Scientist: The target is a FabA-like domain protein from Sutterella.

Target sequence: MADELKGALEVLSRTESSIEARLVLSEGMSVFDGHFPCLAILPGVVQLNLVETLAAEWAGRPLRIASIPQMKFTVPLRPGDALLVKLAFKPAEDGLGASFSLEKEKDGEAVPASRGRIAFIFR

Starting nanobody, numbered sequentially: QVQLQESGGGLVQAGGSLRLSCAASGSISSFNSIGWYRQAPGKQREFVAISIGLFENSAGSVKGRFTISRDNAKNTVYLQMNSLEPEDTAVYYCNVYGGRKGYWGQGTQVTVSA

Predicted structure:
């Protein structure tokens, strides 16, 4: 699961405080096994795994999620969706904080699907 | 591809200060993460301090006492250690991460006597 999604992430930009990547959810991905394509939804835990993976990519090193103070999933993400995954980092007392968002592309426009705040620790 | 060498360790009395240096054989300006770790006898290597992107942080046990910095022009990473305690006795390692690869130095011994 994680290896398949990591291979599909394409970093579009990174700065000293942010990173953005694109991911196309293919219908053959194992995260959708056992579901009809029209009913399959990308699980929230998998979305958080994507965020953690992108954060580690930005950091160039391993990170671990310490807490998720806020998260909201408002639009389902399905096989075939093209996603934009964005992280904006900020200071945290005992680690590194970030705001994250997942958007899907529809008709050339970004549609917000998930967002939240997350805290990482260094291991 | 990048080789790191720590220096500045030694013996110091409790309450004292040391500044560790970590010289790199090449440019470190492109590395997003620089850090210091330590390993005391019989213990696992533990996190000490990190500079990542625009952010800096340190382990709770050294917070307020240790400060990480870098000088990209000199390709050197530093750890300023103040108010040293015997519990800070360890081999200190610097590392840098870039392109999903970590590079580690060979370590420098710091010994804090009571």
């Amino acid at each position: 699961m994680a290896d398949e999604l990591k291979g599909a992430l394409e970093v579009l930009s990174r700065t000293e405080s942010s990173i953005e990547a694109r991911l196309v959810l293919s219908e053959g991905m194992s995260v959708f096994d056992g579901h009809f394509p029209c009913l399959a939804i990308l699980p929230g835990v998998v979305q958080l795994n994507l965020v953690e993976t992108l954060a580690a990519e930005w950091a160039g090193r391993p990170l671990r999620i310490a807490s998720i103070p806020q998260m909201k999933f408002t639009v389902p993400l399905r096989p075939g969706d093209a996603l934009l995954v964005k992280l904006a980092f900020k200071p945290a007392e005992d680690g590194l904080g970030a705001s994250f968002s997942l958007e899907k592309e529809k008709d050339g426009e970004a549609v917000p699907a998930s967002r939240g705040r997350i805290a990482f620790i260094f291991r | 591809q990048v080789q790191l060498q720590e220096s500045g360790g030694g013996l110091v009395q409790a309450g004292g200060s040391l500044r560790l240096s970590c010289a790199a054989s090449g440019s470190i300006s492109s590395f997003n993460s620089i850090g210091w770790y330590r390993q005391a006898p019989g213990k696992q290597r533990e996190f000490v301090a990190i500079s990542i992107g625009l952010f800096e942080n340190s382990a709770g046990s050294v917070k307020g006492r240790f400060t990480i910095s870098r000088d990209n022009a000199k390709n050197t990473v530093y750890l300023q250690m103040n108010s040293l305690e015997p519990e800070d006795t360890a081999v200190y390692y610097c590392n840098v991460y870039g392109g999903r690869k970590g590079y580690w130095g060979q370590g420098t011994q710091v010994t804090v006597s009571a």

All structures and binding effects here are model predictions, not experimental findings.

What happens with I52P in the binder's CDR2 together with R100L in CDR3?

Colleague: The pair is predicted to impair binding severely. I52 originally packs against target W58, A59, R61 and F122, and R100 forms a salt bridge with target E57. The variant has no reliable pose, and this comparison cannot separate the swaps.

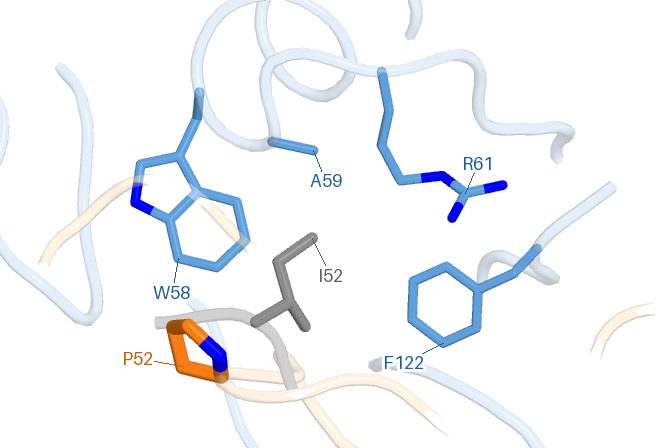
I52P overlaid on the earlier pose near target W58, A59, R61 and F122, with the old side chain gray, the new one orange and target residues blue. In every panel, a dashed line is a polar contact in that particular model; the description keeps to bonds found in a majority of the models.

Scientist: And I52V alone?

Colleague: Predicted binding is about the same. Valine, one carbon shorter, loses target R61 but still reaches W58, A59 and F122, which apparently suffices. The starting design remains the current lead.

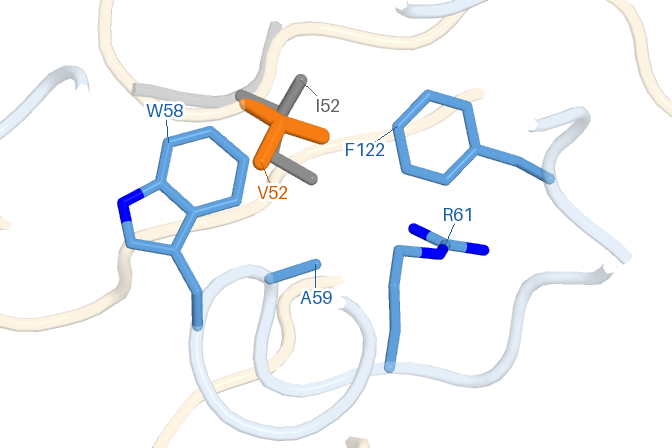
I52V beside target W58, A59, R61 and F122.

Scientist: What about N57D in CDR2?

Colleague: That is predicted to impair binding greatly. N57 hydrogen-bonds to the backbone of target A92 and G95, whereas the variant cannot be placed with confidence. Aspartate lacks the amide's hydrogen-bond donor and may be repelled by target E93 and D94.

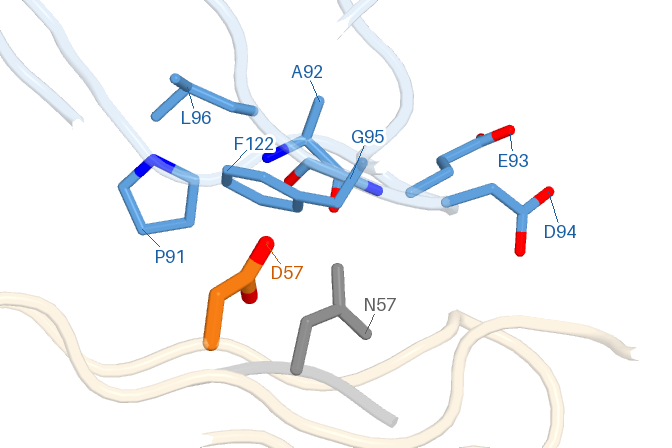
N57D with the target loop from P91 to G95.

Scientist: How does I52Y fare?

Colleague: It is expected to impair binding sharply, with no dependable pose. A large aromatic ring probably cannot fit where isoleucine sits against target W58 and A59.

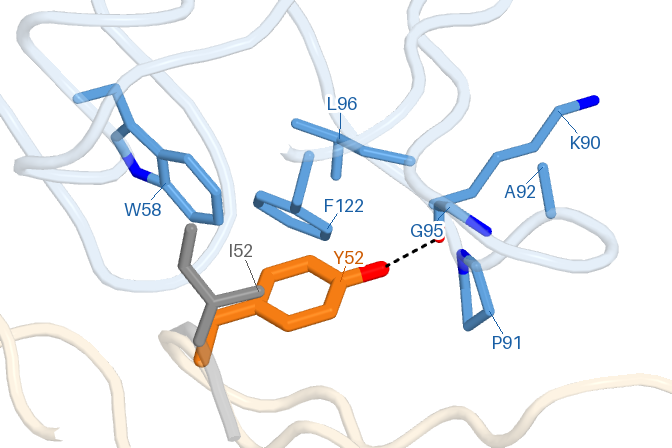
I52Y with target W58, L96 and F122.

Scientist: And I52T?

Colleague: Threonine is predicted to impair binding, though less drastically, and its pose is also uncertain. It resembles valine in shape but carries a hydroxyl, suggesting that the patch around target W58 and A59 prefers a nonpolar partner.

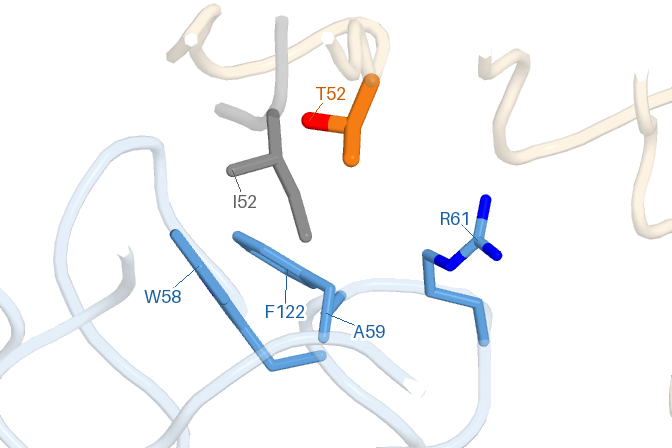
I52T near target W58, A59, R61 and F122.

Scientist: What does N32D do in CDR1?

Colleague: The model expects it to impair binding badly. N32 hydrogen-bonds to the backbone of target W58, and no convincing pose emerges with aspartate. The exposed carbonyls at this helix end likely suit an amide better than a negative charge.

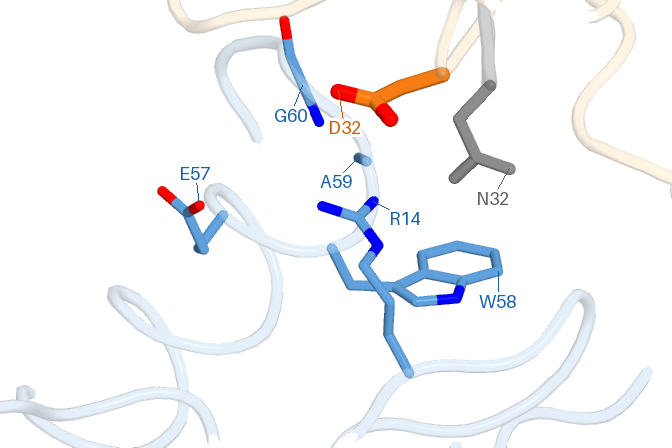
N32D overlaid on the earlier pose near target E57, W58, A59 and G60.

Scientist: What about R100L by itself?

Colleague: It is predicted to improve binding and becomes the current lead. The salt bridge to target E57 goes, but leucine packs against target A56 and R61, and its backbone hydrogen-bonds to that of target G60. Close packing may be worth more here than a charge pair that competes with water. This also points to I52P as the problem in the earlier pair.

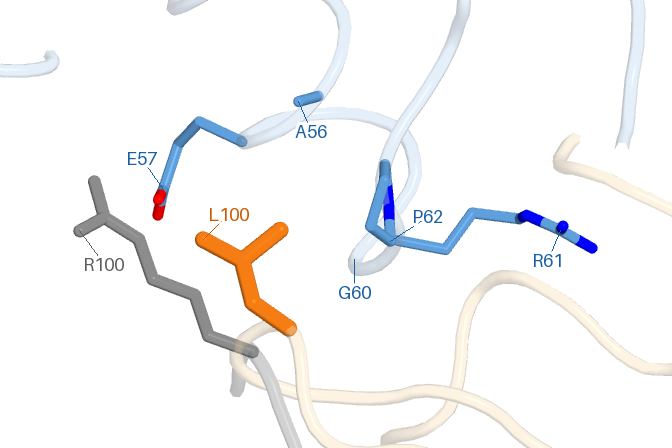
R100L with target A56, E57, G60 and R61.

Scientist: And L100F on that background?

Colleague: Phenylalanine is predicted to impair binding, so leucine stays. It retains leucine's contacts and adds packing against target E57 and G60, so the contacts do not explain the decline.

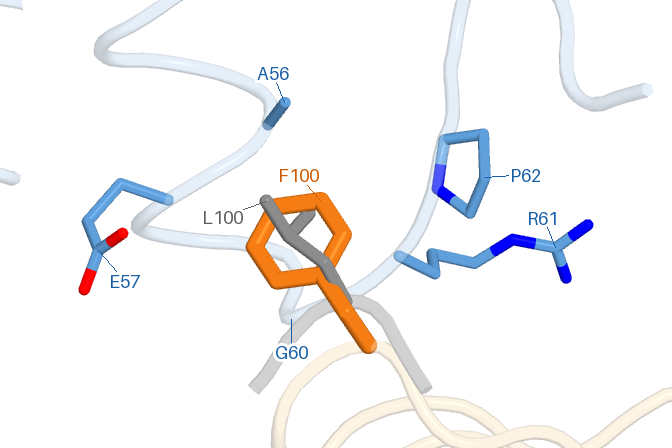
L100F with target A56, E57, G60 and R61.

Scientist: What about the adjacent swap, G99P?

Colleague: It is expected to impair binding substantially. G99 only grazes target G60, and proline makes no consistent contact. Binder N95 gains a hydrogen bond to target R61, but L100 loses its packing and backbone bond. Proline's rigid ring probably distorts the loop that positions L100.

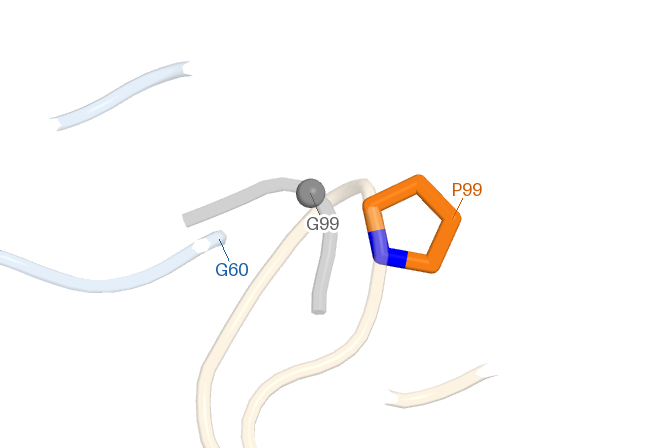
G99P near target G60.

Scientist: What comes of F55N in CDR2?

Colleague: The prediction is that it impairs binding severely, leaving no trustworthy pose. F55 nestles among target S17, W58, F89, K90, P91 and L96. A small polar amide is probably a poor filler for that largely hydrophobic pocket.

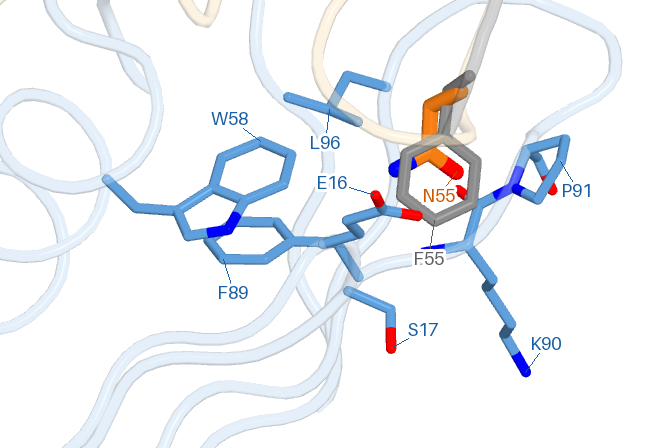
F55N among target S17, W58, F89, K90, P91 and L96.

Scientist: And G53Q, also in CDR2?

Colleague: It is predicted to impair binding. Glycine brushes target E16 and W58, and glutamine adds only glancing contact with R14 and T15. The binder gains contacts at target P91 and D94, but its L54 loses a backbone bond to target E16, and its F55 leaves target S17 and F89. The added side chain seems to displace the loop.

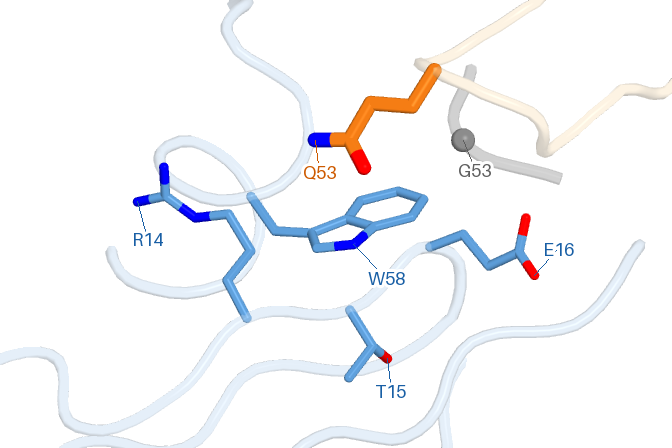
G53Q near target R14, T15, E16 and W58.

Scientist: How about F55Y?

Colleague: Tyrosine is expected to impair binding greatly, and the complex has no reliable arrangement. The pocket around target W58, F89 and L96 may offer neither room nor a partner for the extra hydroxyl.

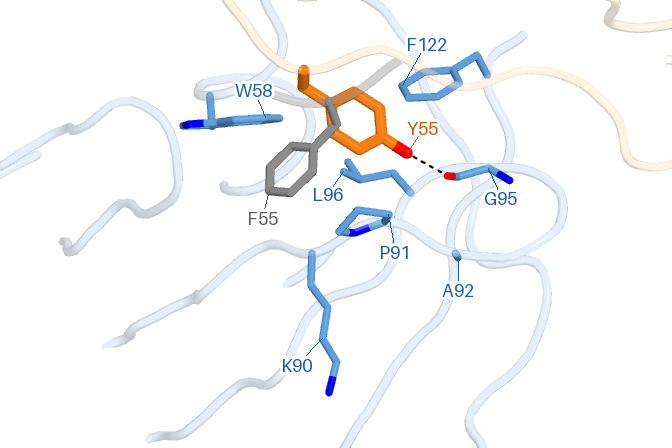
F55Y with target W58, K90, P91 and L96.

Scientist: What does N32Q do?

Colleague: It is predicted to improve binding and joins R100L in the current lead. Where asparagine hydrogen-bonds to the backbone of target W58, glutamine packs against A59 and G60. The extra methylene plausibly covers more of the helix end while keeping the side chain neutral.

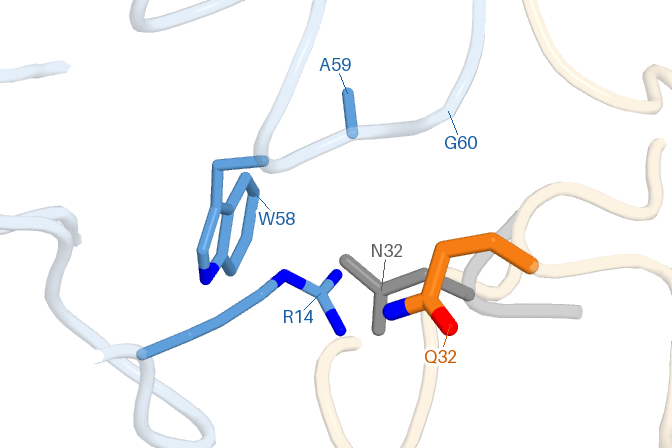
N32Q beside target W58, A59 and G60.

Scientist: And N57P together with G99N?

Colleague: Together they are predicted to improve binding, and both are carried forward. Proline trades asparagine's hydrogen bonds for packing against target G95 and F122, while N99, like glycine, just skims target G60. Binder I50 loses target R61, and binder I52 loses target F122. Proline may add useful nonpolar contact and stiffen CDR2, but neither swap can be credited alone.

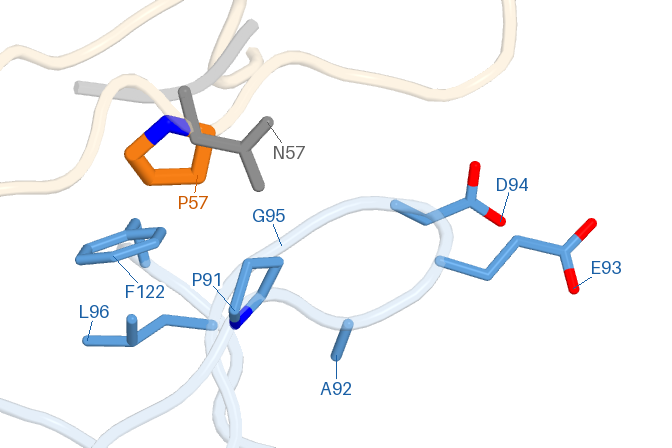
N57P with target A92, G95, L96 and F122.

Scientist: What does I52V do in this setting?

Colleague: Here it is predicted to improve binding, so it enters the current lead. Both residues pack against target W58 and A59, and the differences lie elsewhere. Binder S33 gains hydrogen bonds to target R61 and the A59 backbone, binder F47 reaches target G95, and binder Y37 loses its bond to R61. The smaller side chain may let this altered interface settle differently, so a once-neutral swap can depend on its background.

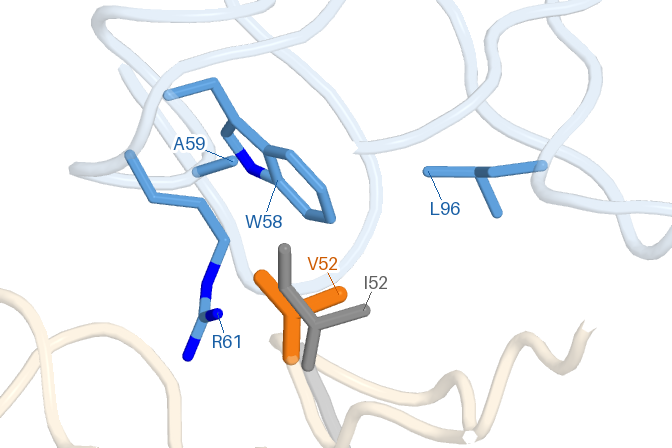
I52V with target W58, A59, R61 and L96.

Scientist: What about F55P?

Colleague: Proline is expected to impair binding heavily, and no credible pose results. It probably cannot reach into the pocket that phenylalanine fills between target W58, F89 and L96, and it also constrains the backbone.

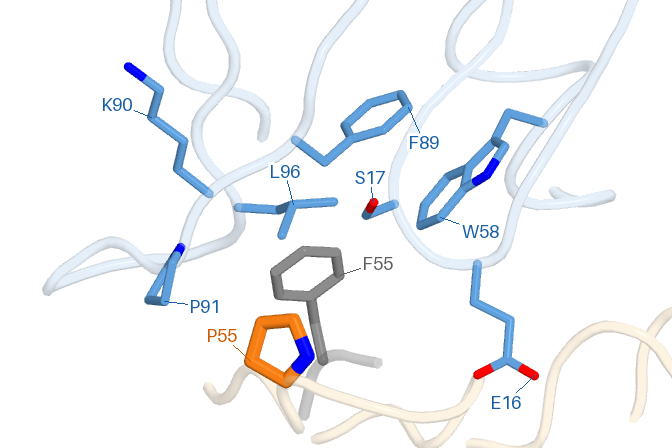
F55P overlaid on the earlier pose among target W58, F89, P91 and L96.

Scientist: And P57Y?

Colleague: That is predicted to impair binding sharply. Tyrosine meets the same target residues as proline: G95, L96 and F122. Although binder Y37 regains its bond to target R61, binder F47 loses target G95 and F122, and binder S58 loses its backbone bond to G95. The bulky ring may push these neighbors away.

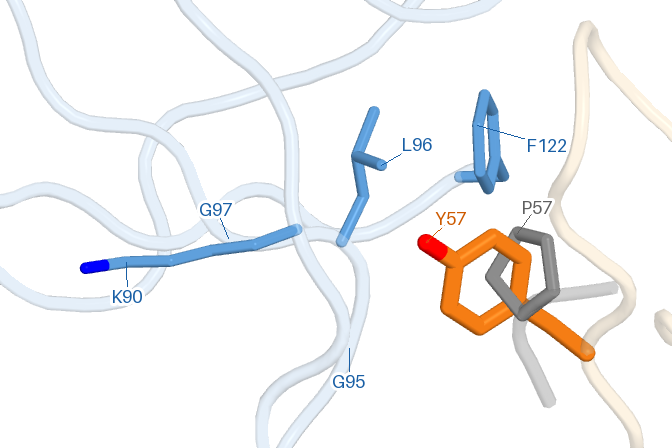
P57Y beside target G95, L96 and F122.

Scientist: How does I50L in CDR2 fare with Y97V in CDR3?

Colleague: The combination is predicted to impair binding greatly. L50 keeps isoleucine's contacts with target R61 and F122, but V97 retains only target G60, losing tyrosine's packing on R61 and P62. Binder Q32, F47 and P57 also lose contacts. Removing the broad ring is a plausible cause, though the swaps are not separated.

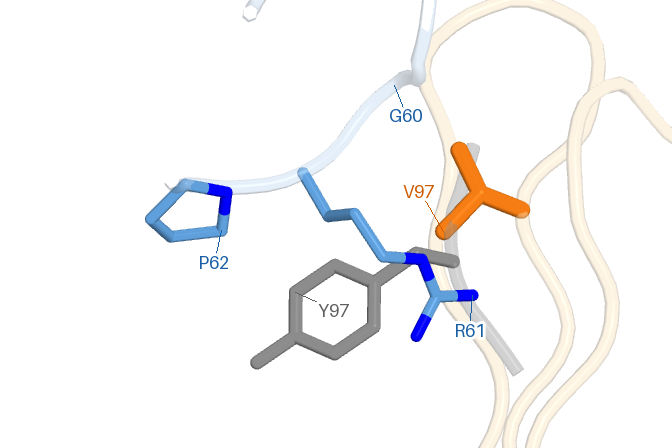
Y97V with target G60, R61 and P62.

Scientist: And L54A with F55L?

Colleague: Predicted binding is essentially unchanged, and the current lead stands. A54 preserves the packing and backbone bond with target E16. L55 holds target F89, K90 and P91 but loses S17, W58 and L96. Binder F47 shifts from target G95 to D94, and binder P57 and S58 lose contacts too. The contacts do not explain why this costs so little, but leucine at least keeps the pocket's partner hydrophobic.

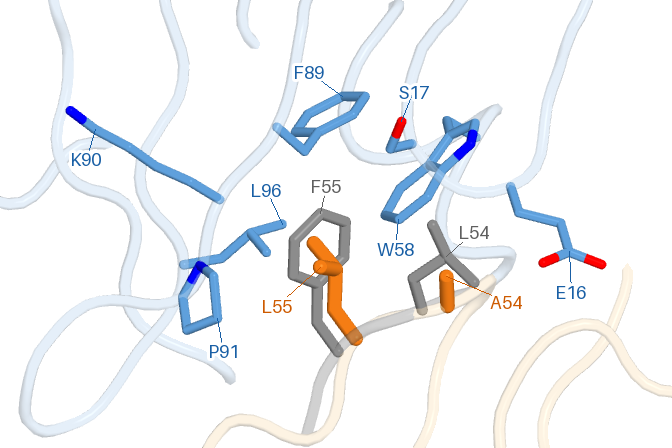
F55L and L54A with target E16, W58, F89, K90 and P91.

Scientist: Which design is best overall?

Colleague: The one carrying N32Q, I52V, N57P, G99N and R100L. It is predicted to improve binding greatly over the start, with a confidently modelled interface.

Final sequence: QVQLQESGGGLVQAGGSLRLSCAASGSISSFQSIGWYRQAPGKQREFVAISVGLFEPSAGSVKGRFTISRDNAKNTVYLQMNSLEPEDTAVYYCNVYGNLKGYWGQGTQVTVSA

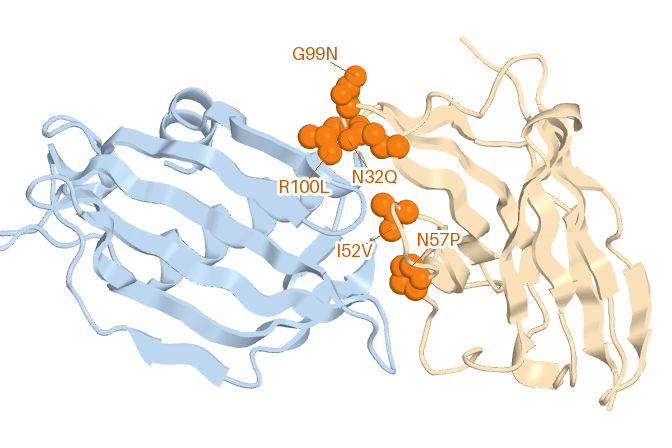
The whole final complex, with the target pale blue, the binder pale orange and side chains that differ from the start as orange spheres.

Scientist: So what does this target want from a binder?

Colleague: The predictions favor well-fitted nonpolar packing supported by backbone hydrogen bonds. In CDR2, they favor phenylalanine at 55 for the pocket around target W58, F89 and L96, with leucine tolerated alongside L54A. Position 52 suits a compact, branched hydrocarbon, ultimately valine. Proline at 57, seen only together with N99, fits against target G95 and F122, while glycine at 53 appears to preserve the backbone bond from binder 54 to target E16.

Around the target's helix end and the following loop, A56 to P62, they favor neutral glutamine at binder 32 and leucine at 100, with S33 hydrogen-bonding and Y97 probably worth keeping for its broad packing.

On the binder, they argue against aspartate at 32 or 57, polar side chains at 52 or 55, extra bulk at 52, 53 or 57, phenylalanine at 100, and proline at 55, 99 and probably 52.